# Antibody mutations against a DUF2283 protein

The target is a DUF2283 domain-containing protein from Thermofilaceae.

Target sequence: MFRSVYDVSSNSLKIVTLEGKEPVKTLKAGEDILIRVDEHGNVLEIEFRDPKKIISTLLKSYLEAPTV

Starting Fv, each chain numbered sequentially: VH: QVQLVQSGAEVKKPGSSVKVSCKASGGSISNFIISWVRQAPGQGLEWMGWISLIEDKENYAQKFQGRVIITADESSNTAYMELNSLKSEDTAVYYCAKHPSIEEGGILIIDRSRLDIWGQGTMVTVSS VL: DIVLTQTPLSLPVSLGDQASISCRSSQSLVDSDGITFLHWYLQKPGQSPKLLIYKVSNRFSGVPDRFSGSGSGTDFTLKISRVEAEDLGVYFCSQSFVNNIFTFGAGTKLELK

In silico complex, binder last:
Amino acid sequence: MFRSVYDVSSNSLKIVTLEGKEPVKTLKAGEDILIRVDEHGNVLEIEFRDPKKIISTLLKSYLEAPTV
Amino acid sequence: QVQLVQSGAEVKKPGSSVKVSCKASGGSISNFIISWVRQAPGQGLEWMGWISLIEDKENYAQKFQGRVIITADESSNTAYMELNSLKSEDTAVYYCAKHPSIEEGGILIIDRSRLDIWGQGTMVTVSS
Amino acid sequence: DIVLTQTPLSLPVSLGDQASISCRSSQSLVDSDGITFLHWYLQKPGQSPKLLIYKVSNRFSGVPDRFSGSGSGTDFTLKISRVEAEDLGVYFCSQSFVNNIFTFGAGTKLELK
Repeated sequence: MFRSVYDVSSNSLKIVTLEGKEPVKTLKAGEDILIRVDEHGNVLEIEFRDPKKIISTLLKSYLEAPTV
Repeated sequence: QVQLVQSGAEVKKPGSSVKVSCKASGGSISNFIISWVRQAPGQGLEWMGWISLIEDKENYAQKFQGRVIITADESSNTAYMELNSLKSEDTAVYYCAKHPSIEEGGILIIDRSRLDIWGQGTMVTVSS
Repeated sequence: DIVLTQTPLSLPVSLGDQASISCRSSQSLVDSDGITFLHWYLQKPGQSPKLLIYKVSNRFSGVPDRFSGSGSGTDFTLKISRVEAEDLGVYFCSQSFVNNIFTFGAGTKLELK
């Protein structure tokens, strides 16, 4: 089960996807997304900086989804 | 080519502080993780800590926690290591070194596991 | 705390000799997927250290194939098949297994007899 942690000081939302390992690599996608992985690329943590933007985008996508 | 060029040798008195600079060229320091490693005369290597501007984080070896401050300035493309409350046993050559970084497909990948490029070293002598 | 013990501390050689340097770790450096975070650096006289071999056996860019690394678990070896003058200096093993905190062996000085 994923665990979420919001850090007020950095205004970031972290999703812990796998516990018990230390990250070896960090991938930066644009300005807002950091992905921490082990040596094999297993995702350990995803960090969203300024998470209101992400939440707004997801909500907009959900609300704009067509009705079937 | 990425290069790291450090500030010149310093002579300090016990109880004072030193701040060593490490200027990067051939790449932006905002895309690097920079470690600091020291070597006392005739001795081995001792890791002190690192800074990552991309992750906005620092990590320090327990031995130096509370005495070392590692910072960076993007505008000058320079990292710094400040060591406080100097003692004679802090006499050493201080190195900055970067961790591997690669940009692929618009994704920046930073690998923390090793040190691929080293500065030339800065001799800090602590004597009365 | 992971301690790396290097032997020998000094290794006198003649040019053209084969050299072998050992590094022993106080605990296994192998993760659950078989990756081992043991690295080797060379510090030539008067110079800064330089990365030589990473993750046991991978030569860094520009490192000649006369250098080879091997080992597993807690026991690791660096070999030089034919020592050249440019290979003289101090060799350090290093680990970065736990939280990317680096520890180094005490070094092995490769020097002429």

Every structure and binding outcome here is computed, not measured.

## VH p.Ile109Gly + VL p.Phe37Tyr

Problem: VH Ile109 grazes target Lys25, Thr26 and Leu27, while VL Phe37 rests against target Val24 and Glu39. What happens with glycine and tyrosine, respectively?

Solution: Predicted binding is much weaker, with no reliable placement of the antibody. Glycine may loosen CDR-H3, or tyrosine's hydroxyl may fit poorly. The starting Fv remains the working design.

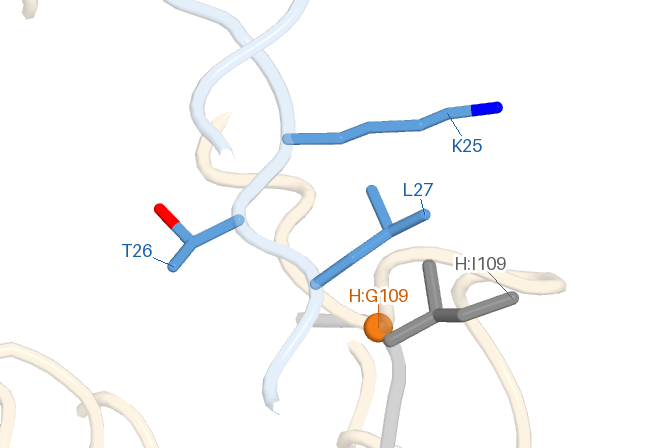
VH p.Ile109Gly, overlaid on the earlier pose, beside target Lys25, Thr26 and Leu27 (old side chain gray, new orange, target blue). Only one of the repeated predictions is pictured each time, with dashes for its possible hydrogen bonds; the text follows the consensus of the predictions, so the two can differ.

## VH p.Arg112Leu + VL p.Asp33Asn

Problem: VH Arg112 contacts target Val24, backbone to backbone included. VL Asp33 forms a salt bridge with target Lys21 and a hydrogen bond with His40. What does neutralizing both do?

Solution: Predicted binding is about the same, and neither mutation is kept. The antibody docks differently, with VH Leu112 against target Asp7 and VL Asn33 brushing target Asn11, so this says little about the original site.

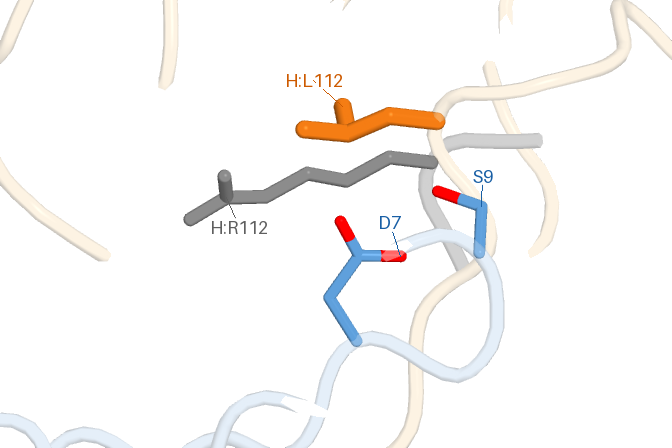
VH p.Arg112Leu near target Asp7 and Ser9, with the old binder overlaid on the new pose.

## VH p.Glu55Asp + VH p.Leu108Ala

Problem: VH Glu55 touches target Thr26, pairs with Arg36 and makes a backbone hydrogen bond with Arg49. VH Leu108 meets target Lys28 through backbone and side chain. How do shorter residues fare?

Solution: The variant comes out far behind in the prediction, lacks a dependable pose and is dropped. Aspartate preserves the charge, so alanine's lost packing is a plausible, unproven cause.

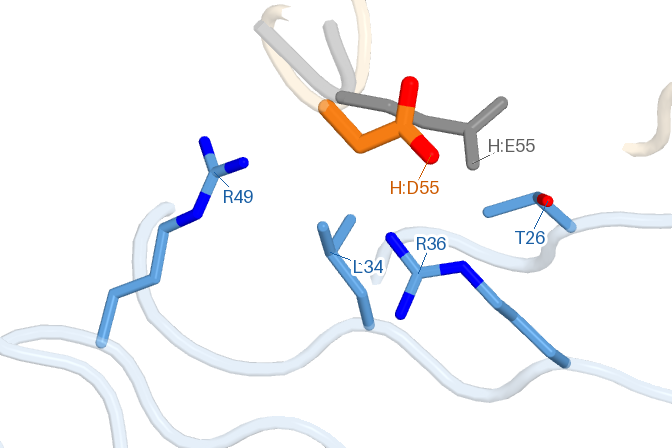
VH p.Glu55Asp, overlaid on the earlier pose, near target Thr26, Leu34, Arg36 and Arg49.

## VH p.Leu108Pro + VL p.Asn100Pro

Problem: VH Leu108 hydrogen-bonds to the backbone of target Lys28, and VL Asn100 to that of target Pro23. What if both become proline?

Solution: The modelled interaction gets weaker and the pose uncertain, so the working design stands. Proline lacks a backbone NH, which may disrupt CDR-H3's pairing with the target strand.

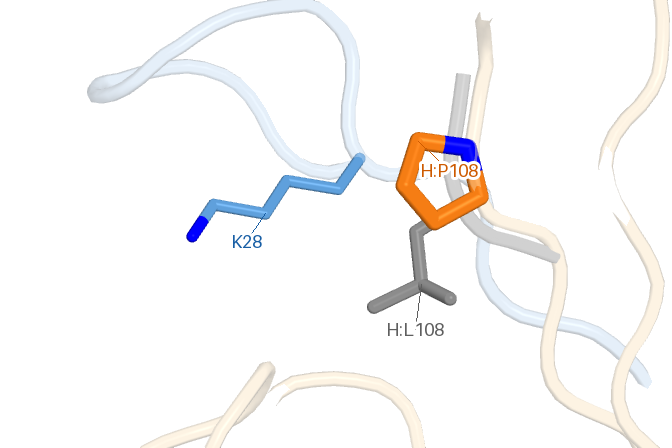
VH p.Leu108Pro beside target Lys28.

## VH p.Ile54Leu

Problem: VH Ile54, in CDR-H2, leans on target Lys28 and makes a backbone hydrogen bond with Arg49. Does moving its branch point matter?

Solution: The mutation is predicted to boost binding and enters the working design. Leucine keeps both contacts and adds target Leu34, probably because its shape reaches that hydrophobic neighbor better.

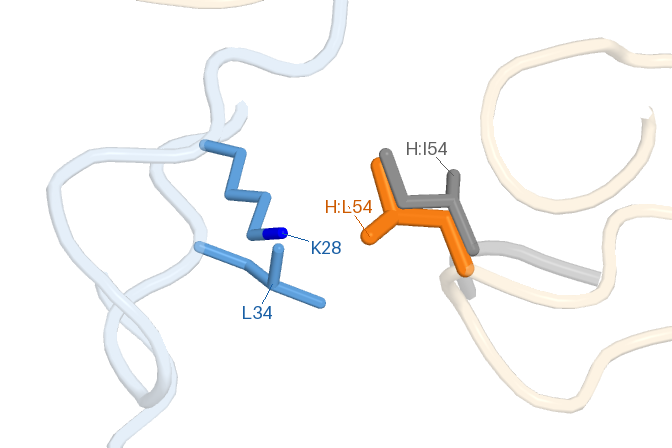
VH p.Ile54Leu with target Lys28 and Leu34.

## VH p.Leu54Trp + VH p.Ile110Leu

Problem: VH Leu54 touches target Lys28 and Leu34. VH Ile110 lies against target Thr26 and pairs with its backbone. What do tryptophan and leucine bring?

Solution: The variant is expected to be a weaker binder and is set aside. VH Trp54 adds target Glu31, while VH Leu110 retains only the backbone bond. The large ring may fit awkwardly, though this pair cannot establish that.

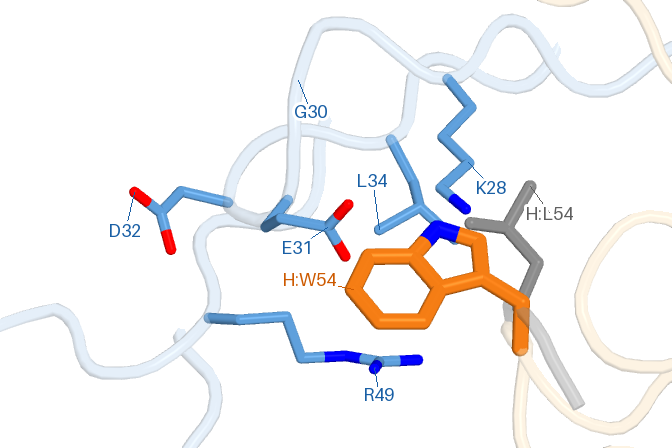
VH p.Leu54Trp among target Lys28, Glu31, Leu34 and Arg49.

## VH p.Ile110His

Problem: VH Ile110 still sits against target Thr26 in the working design. How does histidine compare?

Solution: Predicted binding is far weaker, no convincing pose emerges, and isoleucine stays. A polar ring may suit this strand position less well than an aliphatic chain.

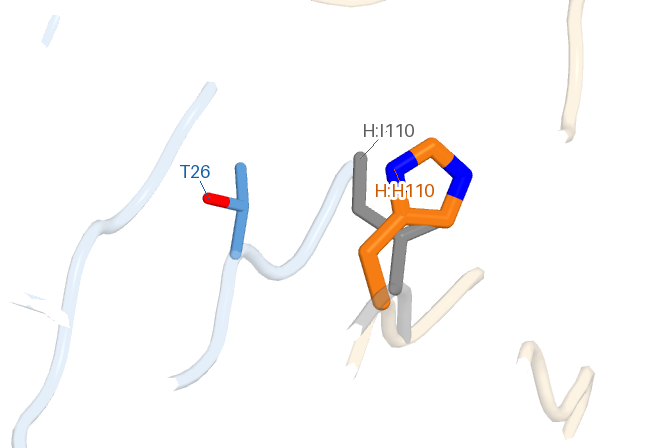
VH p.Ile110His beside target Thr26.

## VH p.Glu55Lys + VL p.Asn100Leu

Problem: VH Glu55 now hydrogen-bonds to target Thr26 while pairing with Arg36, and VL Asn100 bonds to target Pro23. What follows from lysine and leucine here?

Solution: The variant comes out behind in the prediction and is discarded. In a different pose, VH Lys55 meets target Val16 and Glu45, and VL Leu100 has no lasting contact. Repulsion from target Arg36 could explain the move.

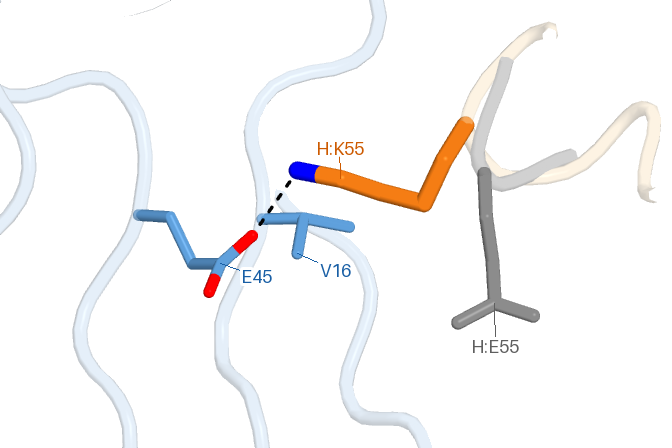
VH p.Glu55Lys near target Val16 and Glu45, with the old binder overlaid on the new pose.

## VH p.Arg112His + VL p.Asn99Asp

Problem: VH Arg112 covers target Pro23 and Val24, near the positive Arg36. VL Asn99 skims target Glu22. What do histidine and aspartate change?

Solution: Together they are predicted to diminish binding, and neither stays. VH His112 adds target Lys25 and Thr26, but VH Ile110 loses its packing and VL Asn100 its hydrogen bond. VL Asp99 may also repel target Glu22.

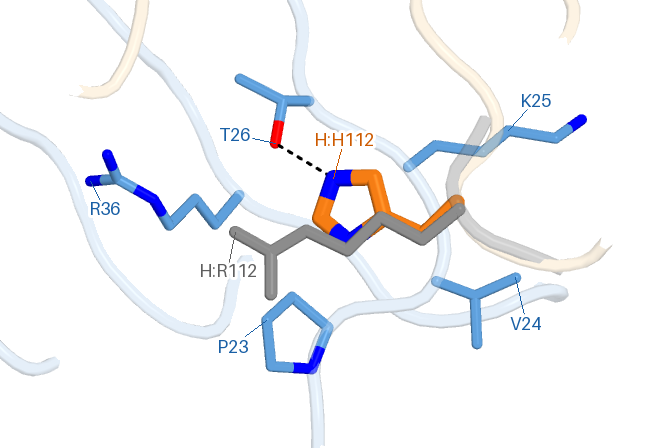
VH p.Arg112His with target Pro23 through Thr26 and Arg36.

## VH p.Asp56Arg + VL p.Ile35Tyr

Problem: VH Asp56 lightly touches target Arg49, and VL Ile35 rests on target Glu39 and His40. How do arginine and tyrosine fare?

Solution: Predicted binding is stronger, and both join the working design. VH Arg56 lies against target Arg49 despite their shared charge, while VL Tyr35 keeps the same partners. Broader contact surfaces may help, but neither mutation can be credited alone.

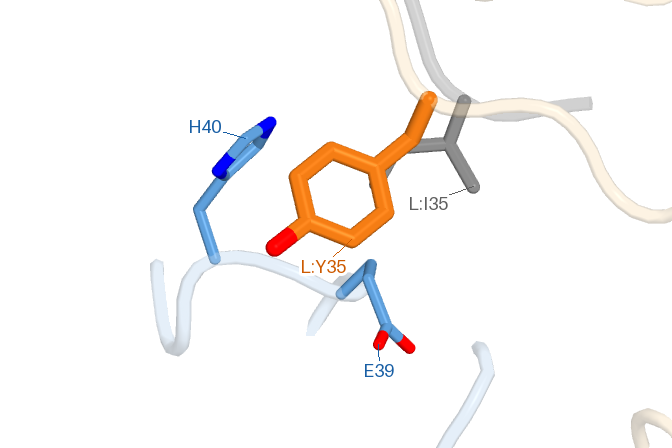
VL p.Ile35Tyr against target Glu39 and His40.

## VH p.Leu54Trp

Problem: VH Leu54 still contacts target Lys28 and Leu34. What does tryptophan do on its own?

Solution: The modelled interaction gets much weaker, so leucine stays. The ring additionally reaches target Thr26 and Leu27, while VH Ile110 loses its packing on Thr26. Tryptophan's bulk probably disturbs the neighboring fit.

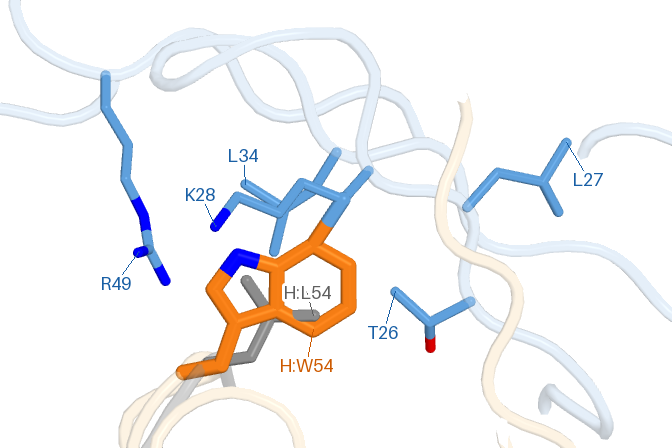
VH p.Leu54Trp with target Thr26, Leu27, Lys28, Leu34 and Arg49.

## VH p.Glu55Asp + VH p.Ile110Leu

Problem: VH Glu55 engages target Thr26 and Arg36, and VH Ile110 also contacts Thr26. What happens when aspartate and leucine arrive together?

Solution: The variant comes out ahead in the prediction and becomes the working design. VH Asp55 preserves glutamate's contacts, VH Leu110 keeps just the backbone bond, and VL Asn100 regains its previously lost bond to target Pro23. These contacts hardly explain the gain, but they suggest that the earlier setbacks involving these mutations owed more to their partners.

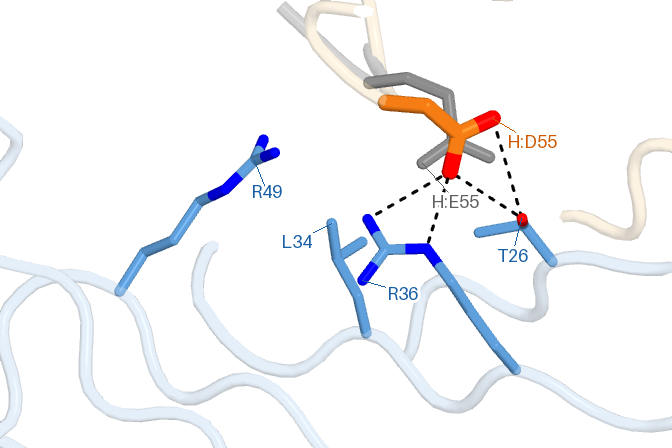
VH p.Glu55Asp near target Thr26, Leu34, Arg36 and Arg49.

## VH p.Leu54Pro + VH p.Asp55Lys

Problem: VH Leu54 touches target Lys28, Leu34 and Arg49, and VH Asp55 pairs with target Arg36. What do proline and lysine do?

Solution: Predicted binding is far weaker, with no trustworthy pose, and both are rejected. Proline may distort CDR-H2, while lysine would bring positive charge toward target Arg36.

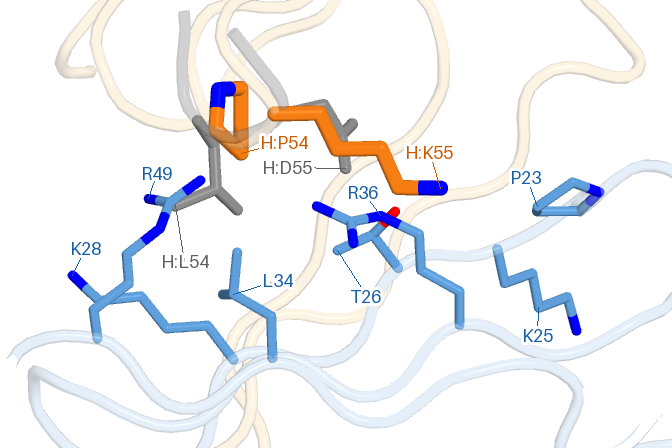
VH p.Leu54Pro + VH p.Asp55Lys, overlaid on the earlier pose, near target Thr26, Lys28, Leu34, Arg36 and Arg49.

## VH p.Asp111Lys

Problem: VH Asp111 lies against target Lys25, close to the negative Glu39. What does reversing its charge do?

Solution: It is predicted to diminish binding sharply, so aspartate stays. VH Lys111 still touches target Lys25, and VH Ile109 loses contact with target Leu27. Repulsion between the lysines probably outweighs any relief near Glu39.

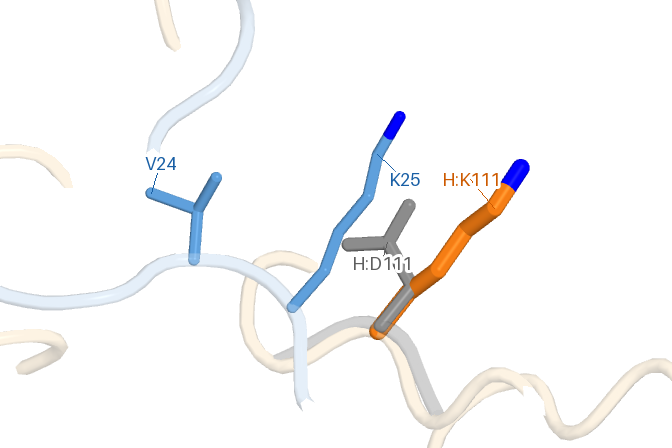
VH p.Asp111Lys beside target Val24 and Lys25.

## VH p.Arg56His + VL p.Phe37Trp

Problem: VH Arg56 rests on target Arg49, and VL Phe37 on target Val24 and Glu39. How do histidine and tryptophan compare?

Solution: The variant is expected to be a weaker binder and is not kept. VH His56 only brushes target Ser10 and Arg49, and VL Trp37 loses target Glu39. Either loss could be responsible.

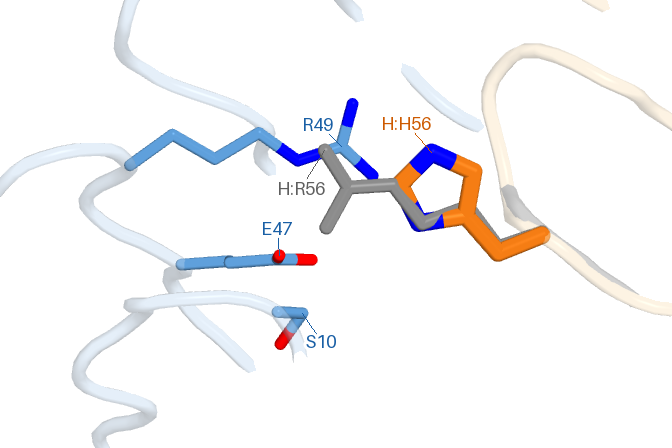
VH p.Arg56His near target Ser10, Glu47 and Arg49.

## What the predictions favor

The best design carries VH p.Ile54Leu + p.Glu55Asp + p.Asp56Arg + p.Ile110Leu and VL p.Ile35Tyr. It is expected to be a much stronger binder than the starting Fv, and its interface is modelled with confidence.

Final sequence: VH: QVQLVQSGAEVKKPGSSVKVSCKASGGSISNFIISWVRQAPGQGLEWMGWISLLDRKENYAQKFQGRVIITADESSNTAYMELNSLKSEDTAVYYCAKHPSIEEGGILILDRSRLDIWGQGTMVTVSS VL: DIVLTQTPLSLPVSLGDQASISCRSSQSLVDSDGYTFLHWYLQKPGQSPKLLIYKVSNRFSGVPDRFSGSGSGTDFTLKISRVEAEDLGVYFCSQSFVNNIFTFGAGTKLELK

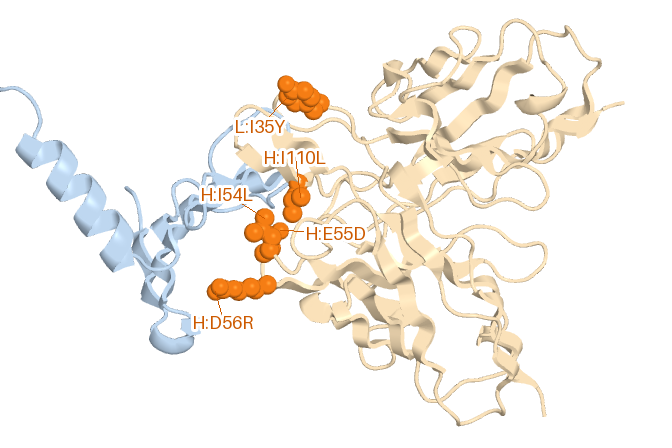
The final complex, with the target pale blue, the binder pale orange and changed side chains as orange spheres.

The predictions favor a CDR-H3 that pairs along the target strand, with VH Leu108, Leu110 and Arg112 bonding to the backbones of target Lys28, Thr26 and Val24. Aliphatic side chains suit VH 108 to 110, and aspartate suits VH 111, beside target Lys25.

In CDR-H2, they favor leucine at VH 54 against target Leu34 and an acid at VH 55 facing target Arg36. VH Arg56 against target Arg49 and VL Tyr35 over target Glu39 and His40 are supported as a pair, with VL Phe37 retained against target Val24.

The clearest things to avoid are tryptophan at VH 54, histidine at VH 110 and lysine at VH 111. Evidence from paired mutations also argues against lysine at VH 55, and against prolines or very small residues at the contacting loop positions.